User: The target is an ArsR/SmtB family metalloregulator, a transcription factor from Shewanella. What site does this 81-residue minibinder occupy on it?

Target sequence: MKPTTAQAQQQRLNNRVAVLKALAHPTRLWLVEQLEQQERCVCELTDGVDADISTVSKHLSLLRQAGIVTSRREGKQIYYRLETPCLLGMLTCIETALETKTPGCCGN

Starting binder: GFEDLVRRYAEAFARQFFGDDPEDNDQPVRDIAEHLYDDADMEGERTGDRRALRRWFRELARRHARANPRAYRAFMRVVNQ

Advisor: The site is a helical face of the target running from Ile53 to Gln65, together with Val42, Asp52 and a patch of strand and loop bearing Arg73, Lys76, Ile78 and Tyr80. The binder's second helix supplies most of the contacts. All structures and outcomes here are computed, and none comes from an experiment.

Each variant is compared with the reference, meaning the best design so far, which is initially the starting binder.

User: What happens with tyrosine in place of Asn25?

Advisor: Predicted affinity is far lower. Asn25, in a binder loop, hydrogen bonds to the target's Gln65. The variant yields no reliable placement on the target, so it is only an inference that the bulky ring cannot stand in for the small amide.

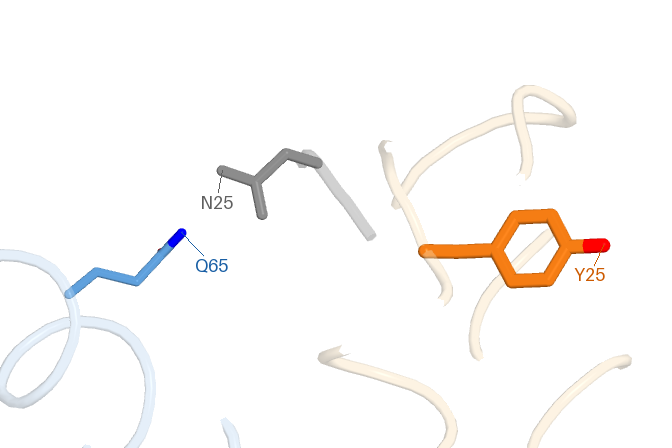
Tyrosine (orange) in place of Asn25 (gray), with the target's Gln65 (blue), the variant laid onto the reference pose. Throughout, dashed lines are the polar contacts of just the one model drawn; the description keeps to bonds found in a majority of the models.

User: And lysine in place of Ile32?

Advisor: This lowers predicted affinity. Ile32, on the second helix, rests against the target's Ser54, Ser57 and Lys58. With lysine the binder sits differently, and the side chain meets only Lys58. A positive charge probably suits that neighbor less well than a compact hydrophobic group does.

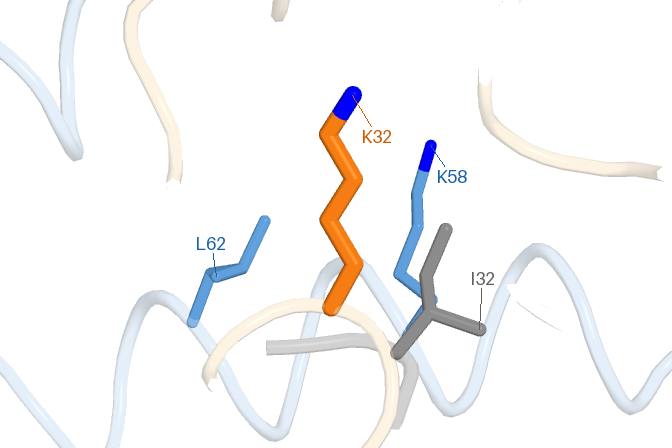
Lysine in place of Ile32, with the target's Lys58 and Leu62, the old binder laid onto the new pose.

User: What about tyrosine in place of Asp31?

Advisor: The variant has much lower predicted affinity. From the second helix, Asp31 hydrogen bonds to the target's Ser61 and forms a salt bridge with Arg64. Tyrosine removes the charge and adds bulk, and no dependable complex is modelled.

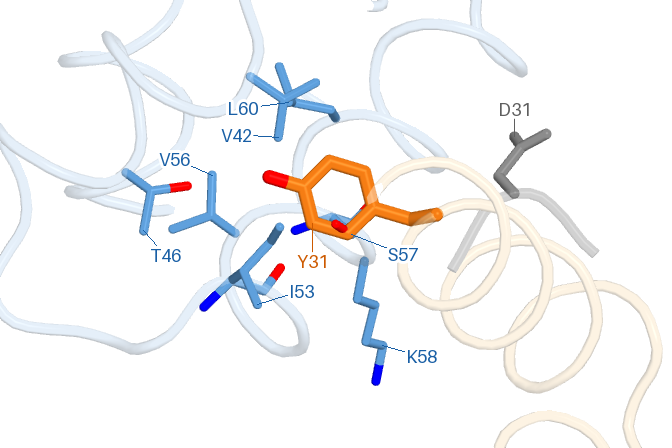
Tyrosine in place of Asp31, laid onto the reference pose, with target residues including Val42, Ile53, Ser57 and Lys58.

User: And serine in place of Asp31?

Advisor: Again predicted affinity is far lower, and the binder's position is uncertain. Since a small side chain fares badly too, the likely need is for a carboxylate that reaches both Ser61 and Arg64 on the target.

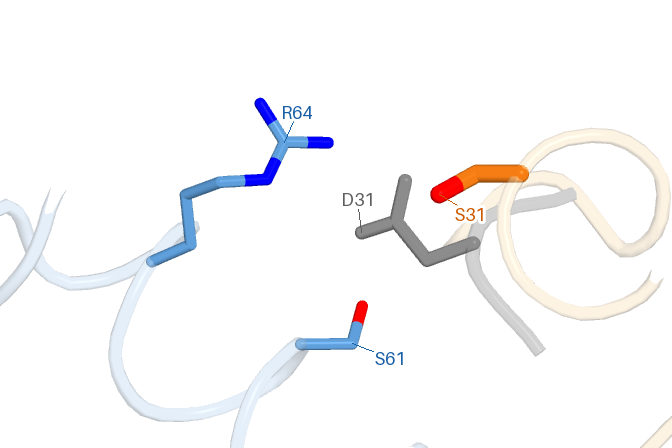
Serine in place of Asp31, laid onto the reference pose, with the target's Ser61 and Arg64.

User: How does valine in place of Leu60 fare?

Advisor: It lowers predicted affinity sharply. Leu60, on the third helix, lies against the target's Asp52. Valine is shorter and less suited to helices, either of which could matter, but there is no trustworthy pose to inspect.

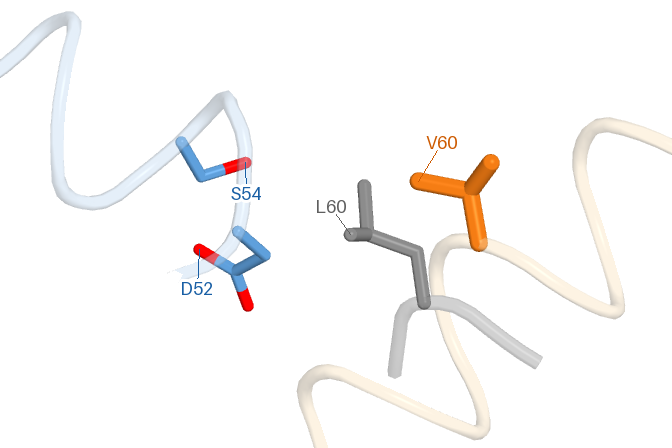
Valine in place of Leu60, with the target's Asp52 and Ser54.

User: What about lysine in place of Leu60?

Advisor: Predicted affinity is much lower here too. Lysine could in principle pair with the target's Asp52, yet no convincing complex emerges. Taken with valine, this suggests that leucine's particular hydrophobic shape matters, either for the contact or for the binder's fold.

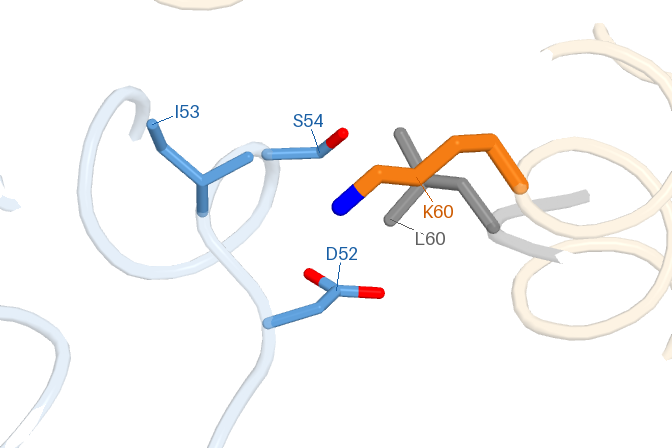
Lysine in place of Leu60, with the target's Asp52, Ile53 and Ser54.

User: What does threonine in place of Pro28 do?

Advisor: Predicted affinity is far higher, and this variant becomes the reference. Pro28, early in the second helix, simply leans on the target's Gln65. Threonine hydrogen bonds to Gln65 and also touches the target's Lys58 and Ser61.

The preceding binder loop joins in: Glu23 forms a salt bridge with the target's Lys58 and meets Leu62, while the binder's Asp24 settles against Lys58. The gain plausibly comes from both the new hydroxyl and a backbone freed from proline's ring.

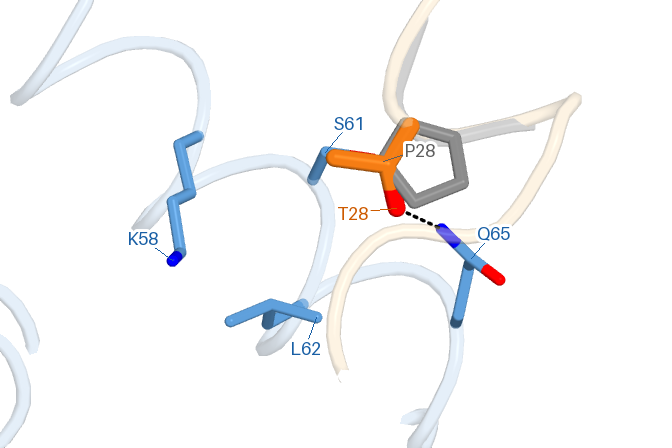
Threonine in place of Pro28, with the target's Lys58, Ser61, Leu62 and Gln65.

User: And leucine in place of Asp38?

Advisor: It gives higher predicted affinity and is carried forward with Thr28. Asp38, on the second helix, makes a salt bridge with the target's Arg73 and touches Lys76. Leucine gives up the bridge but nestles among Arg73, Lys76 and Ile78, while the binder's Glu34 loses touch with Ile78. Arginine and lysine have long hydrocarbon stems, which with isoleucine seem to offer a good nonpolar surface.

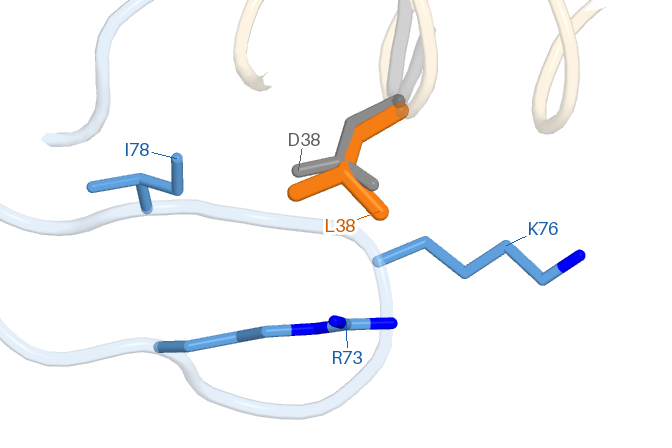
Leucine in place of Asp38, with the target's Arg73, Lys76 and Ile78.

User: On this reference, what happens with tyrosine in place of Asn25?

Advisor: Predicted affinity comes out lower. The hydrogen bond to the target's Gln65 gives way to a glancing contact. The binder's Glu23 also loses its bridge to Lys58, and its Thr28 leaves Ser61. In both backgrounds, asparagine appears to fit this loop better.

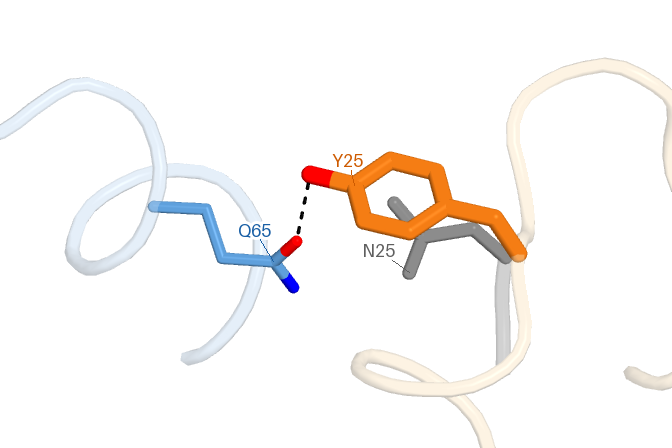
Tyrosine in place of Asn25, with the target's Gln65.

User: What about tyrosine in place of His35?

Advisor: The result is far lower predicted affinity. His35, midway along the second helix, sits among the target's Val42, Ser57, Ile78 and Tyr80, hydrogen bonding to Tyr80. Tyrosine keeps all of this except Val42, and the binder's Thr28 parts from Ser61. The larger ring may fit poorly, though these modest changes do not explain so large a drop.

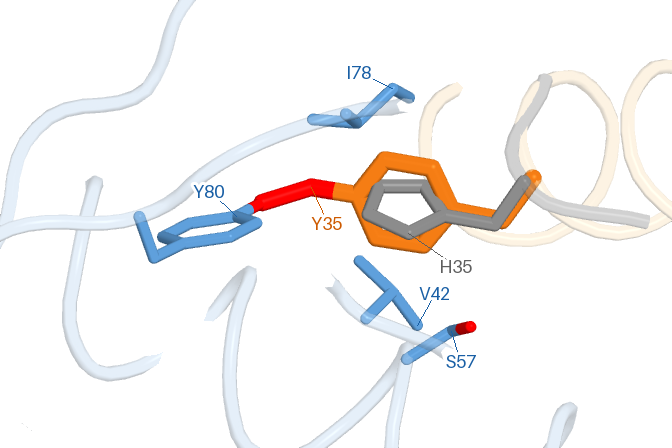
Tyrosine in place of His35, with the target's Val42, Ser57, Ile78 and Tyr80.

User: How does glutamine in place of Glu43 fare?

Advisor: Predicted affinity is about the same, so the reference stands. Neither side chain at this second-helix position keeps in contact with the target. Elsewhere, the binder's Glu34 trades its bridge to Arg73 for contact with Ile78, and its Thr28 leaves Ser61, with no evident net effect.

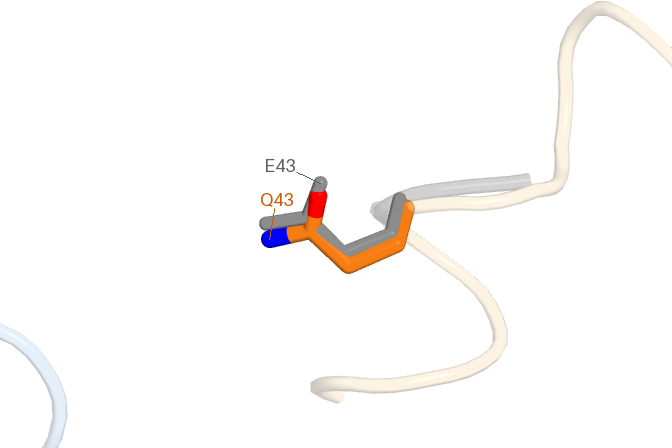
Glutamine in place of Glu43, with no target residue near enough to draw.

User: And asparagine in place of Arg63?

Advisor: This leaves predicted affinity essentially unchanged and is not kept. Arg63, on the third helix, only grazes the target's Asp52, whereas asparagine hydrogen bonds to it. The binder's Thr28 again loses Ser61. A new hydrogen bond may add little when it replaces bonds to water.

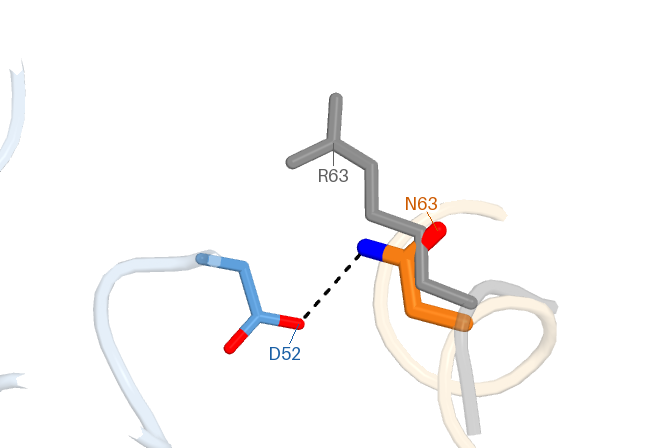
Asparagine in place of Arg63, with the target's Asp52.

User: What does histidine in place of Gln27 do?

Advisor: Predicted affinity is lower. Both residues lie against the target's Gln65 from the start of the second helix. The binder's Thr28 loses Ser61, but that also happens in neutral variants, so the contacts leave this result unexplained.

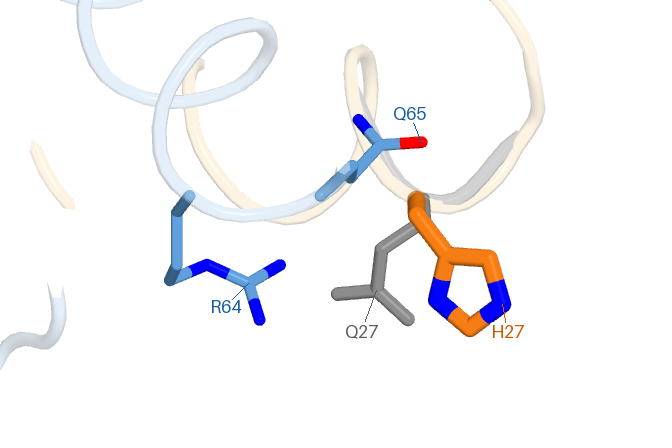
Histidine in place of Gln27, with the target's Arg64 and Gln65.

User: What about glutamate in place of Phe18?

Advisor: That makes predicted affinity much lower. Phe18, on the first helix, covers the target's Ser54 and Lys58, while glutamate finds no lasting partner. The binder's Phe13 also loses Ser54, and its Glu23 and Asp24 lose Lys58. New contacts from the binder's Tyr9, Ala12 and Arg15 to the target's Ile53, Ser54 and Asp52, respectively, do not compensate. The aromatic ring probably helps seat the first helix and the loop after it.

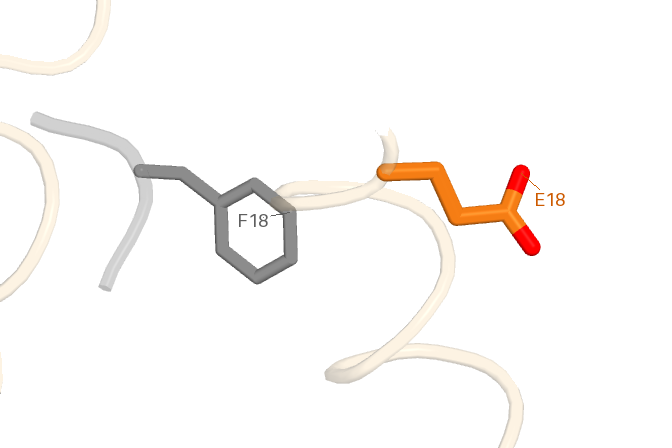
Glutamate in place of Phe18, the old binder laid onto the new pose, with no target residue near enough to draw.

User: And glutamine in place of His35?

Advisor: Predicted affinity holds roughly level, and histidine stays. Glutamine keeps the target's Val42 and Ser57, loses Ile78 and Tyr80, and picks up Ile53. The binder's Glu23 gains a salt bridge with the target's Arg28, while the binder's Thr28 leaves Ser61. Set beside the tyrosine variant, this suggests that size and fit near Val42 matter more than the hydrogen bond to Tyr80.

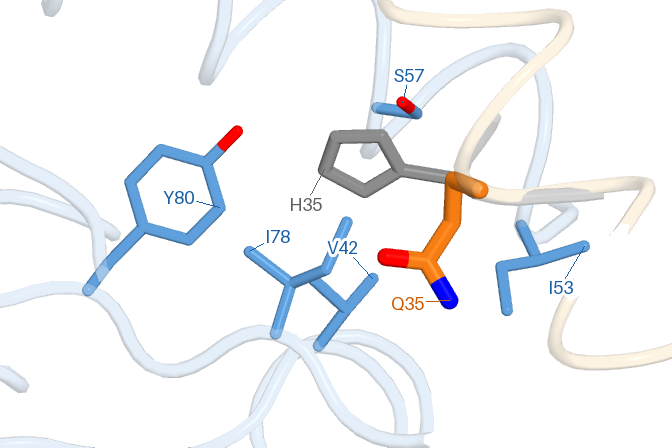
Glutamine in place of His35, with the target's Val42, Ile53, Ser57, Ile78 and Tyr80.

User: What happens with leucine in place of Asp41?

Advisor: Predicted affinity is higher, making this the reference. Asp41, on the second helix, forms a salt bridge with the target's Lys76, and leucine lies against that lysine instead. As at binder position 38, nonpolar contact seems to be worth more than the charge pair, perhaps because the binder's Glu45 still pairs with Lys76.

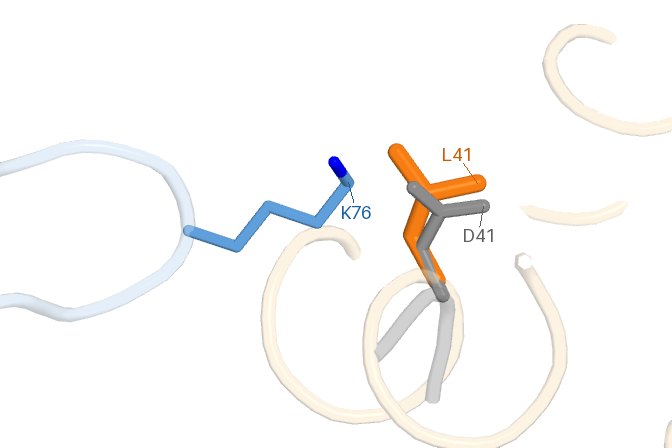
Leucine in place of Asp41, with the target's Lys76.

User: Which design is best overall?

Advisor: It is the variant with threonine in place of Pro28, leucine in place of Asp38 and leucine in place of Asp41. Its predicted affinity is far higher than the starting binder's, and its interface is modelled with confidence.

Its sequence: GFEDLVRRYAEAFARQFFGDDPEDNDQTVRDIAEHLYLDALMEGERTGDRRALRRWFRELARRHARANPRAYRAFMRVVNQ

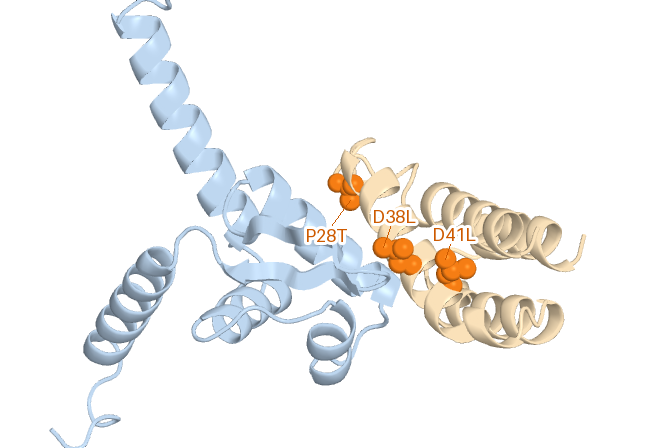
The whole final complex, with the target pale blue, the binder pale orange and the side chains that differ from the start as orange spheres.

User: What does this target want from a binder?

Advisor: The predictions favor a second helix that is polar at one end of the site and more hydrophobic at the other. Facing the target's Ser61, Arg64 and Gln65, they favor aspartate at binder position 31, threonine at 28, glutamine at 27 and asparagine in the loop at 25, with acidic loop residues near the target's Lys58. Facing its Arg73, Lys76 and Ile78, they favor leucines at 38 and 41, while the binder's Glu34 and Glu45 supply the salt bridges.

Along the target's Asp52 to Lys58, the binder's hydrophobic Phe18, Ile32 and Leu60 are preferred, with a medium-sized polar residue, histidine or glutamine, at 35. Binder positions 43 and 63 tolerate the amides tried there.

The predictions weigh against tyrosine at 25, 31 or 35, histidine at 27, proline at 28, serine at 31 and valine at 60. They also disfavor the charged replacements tried at 18, 32 and 60, even where an opposite charge lies nearby on the target.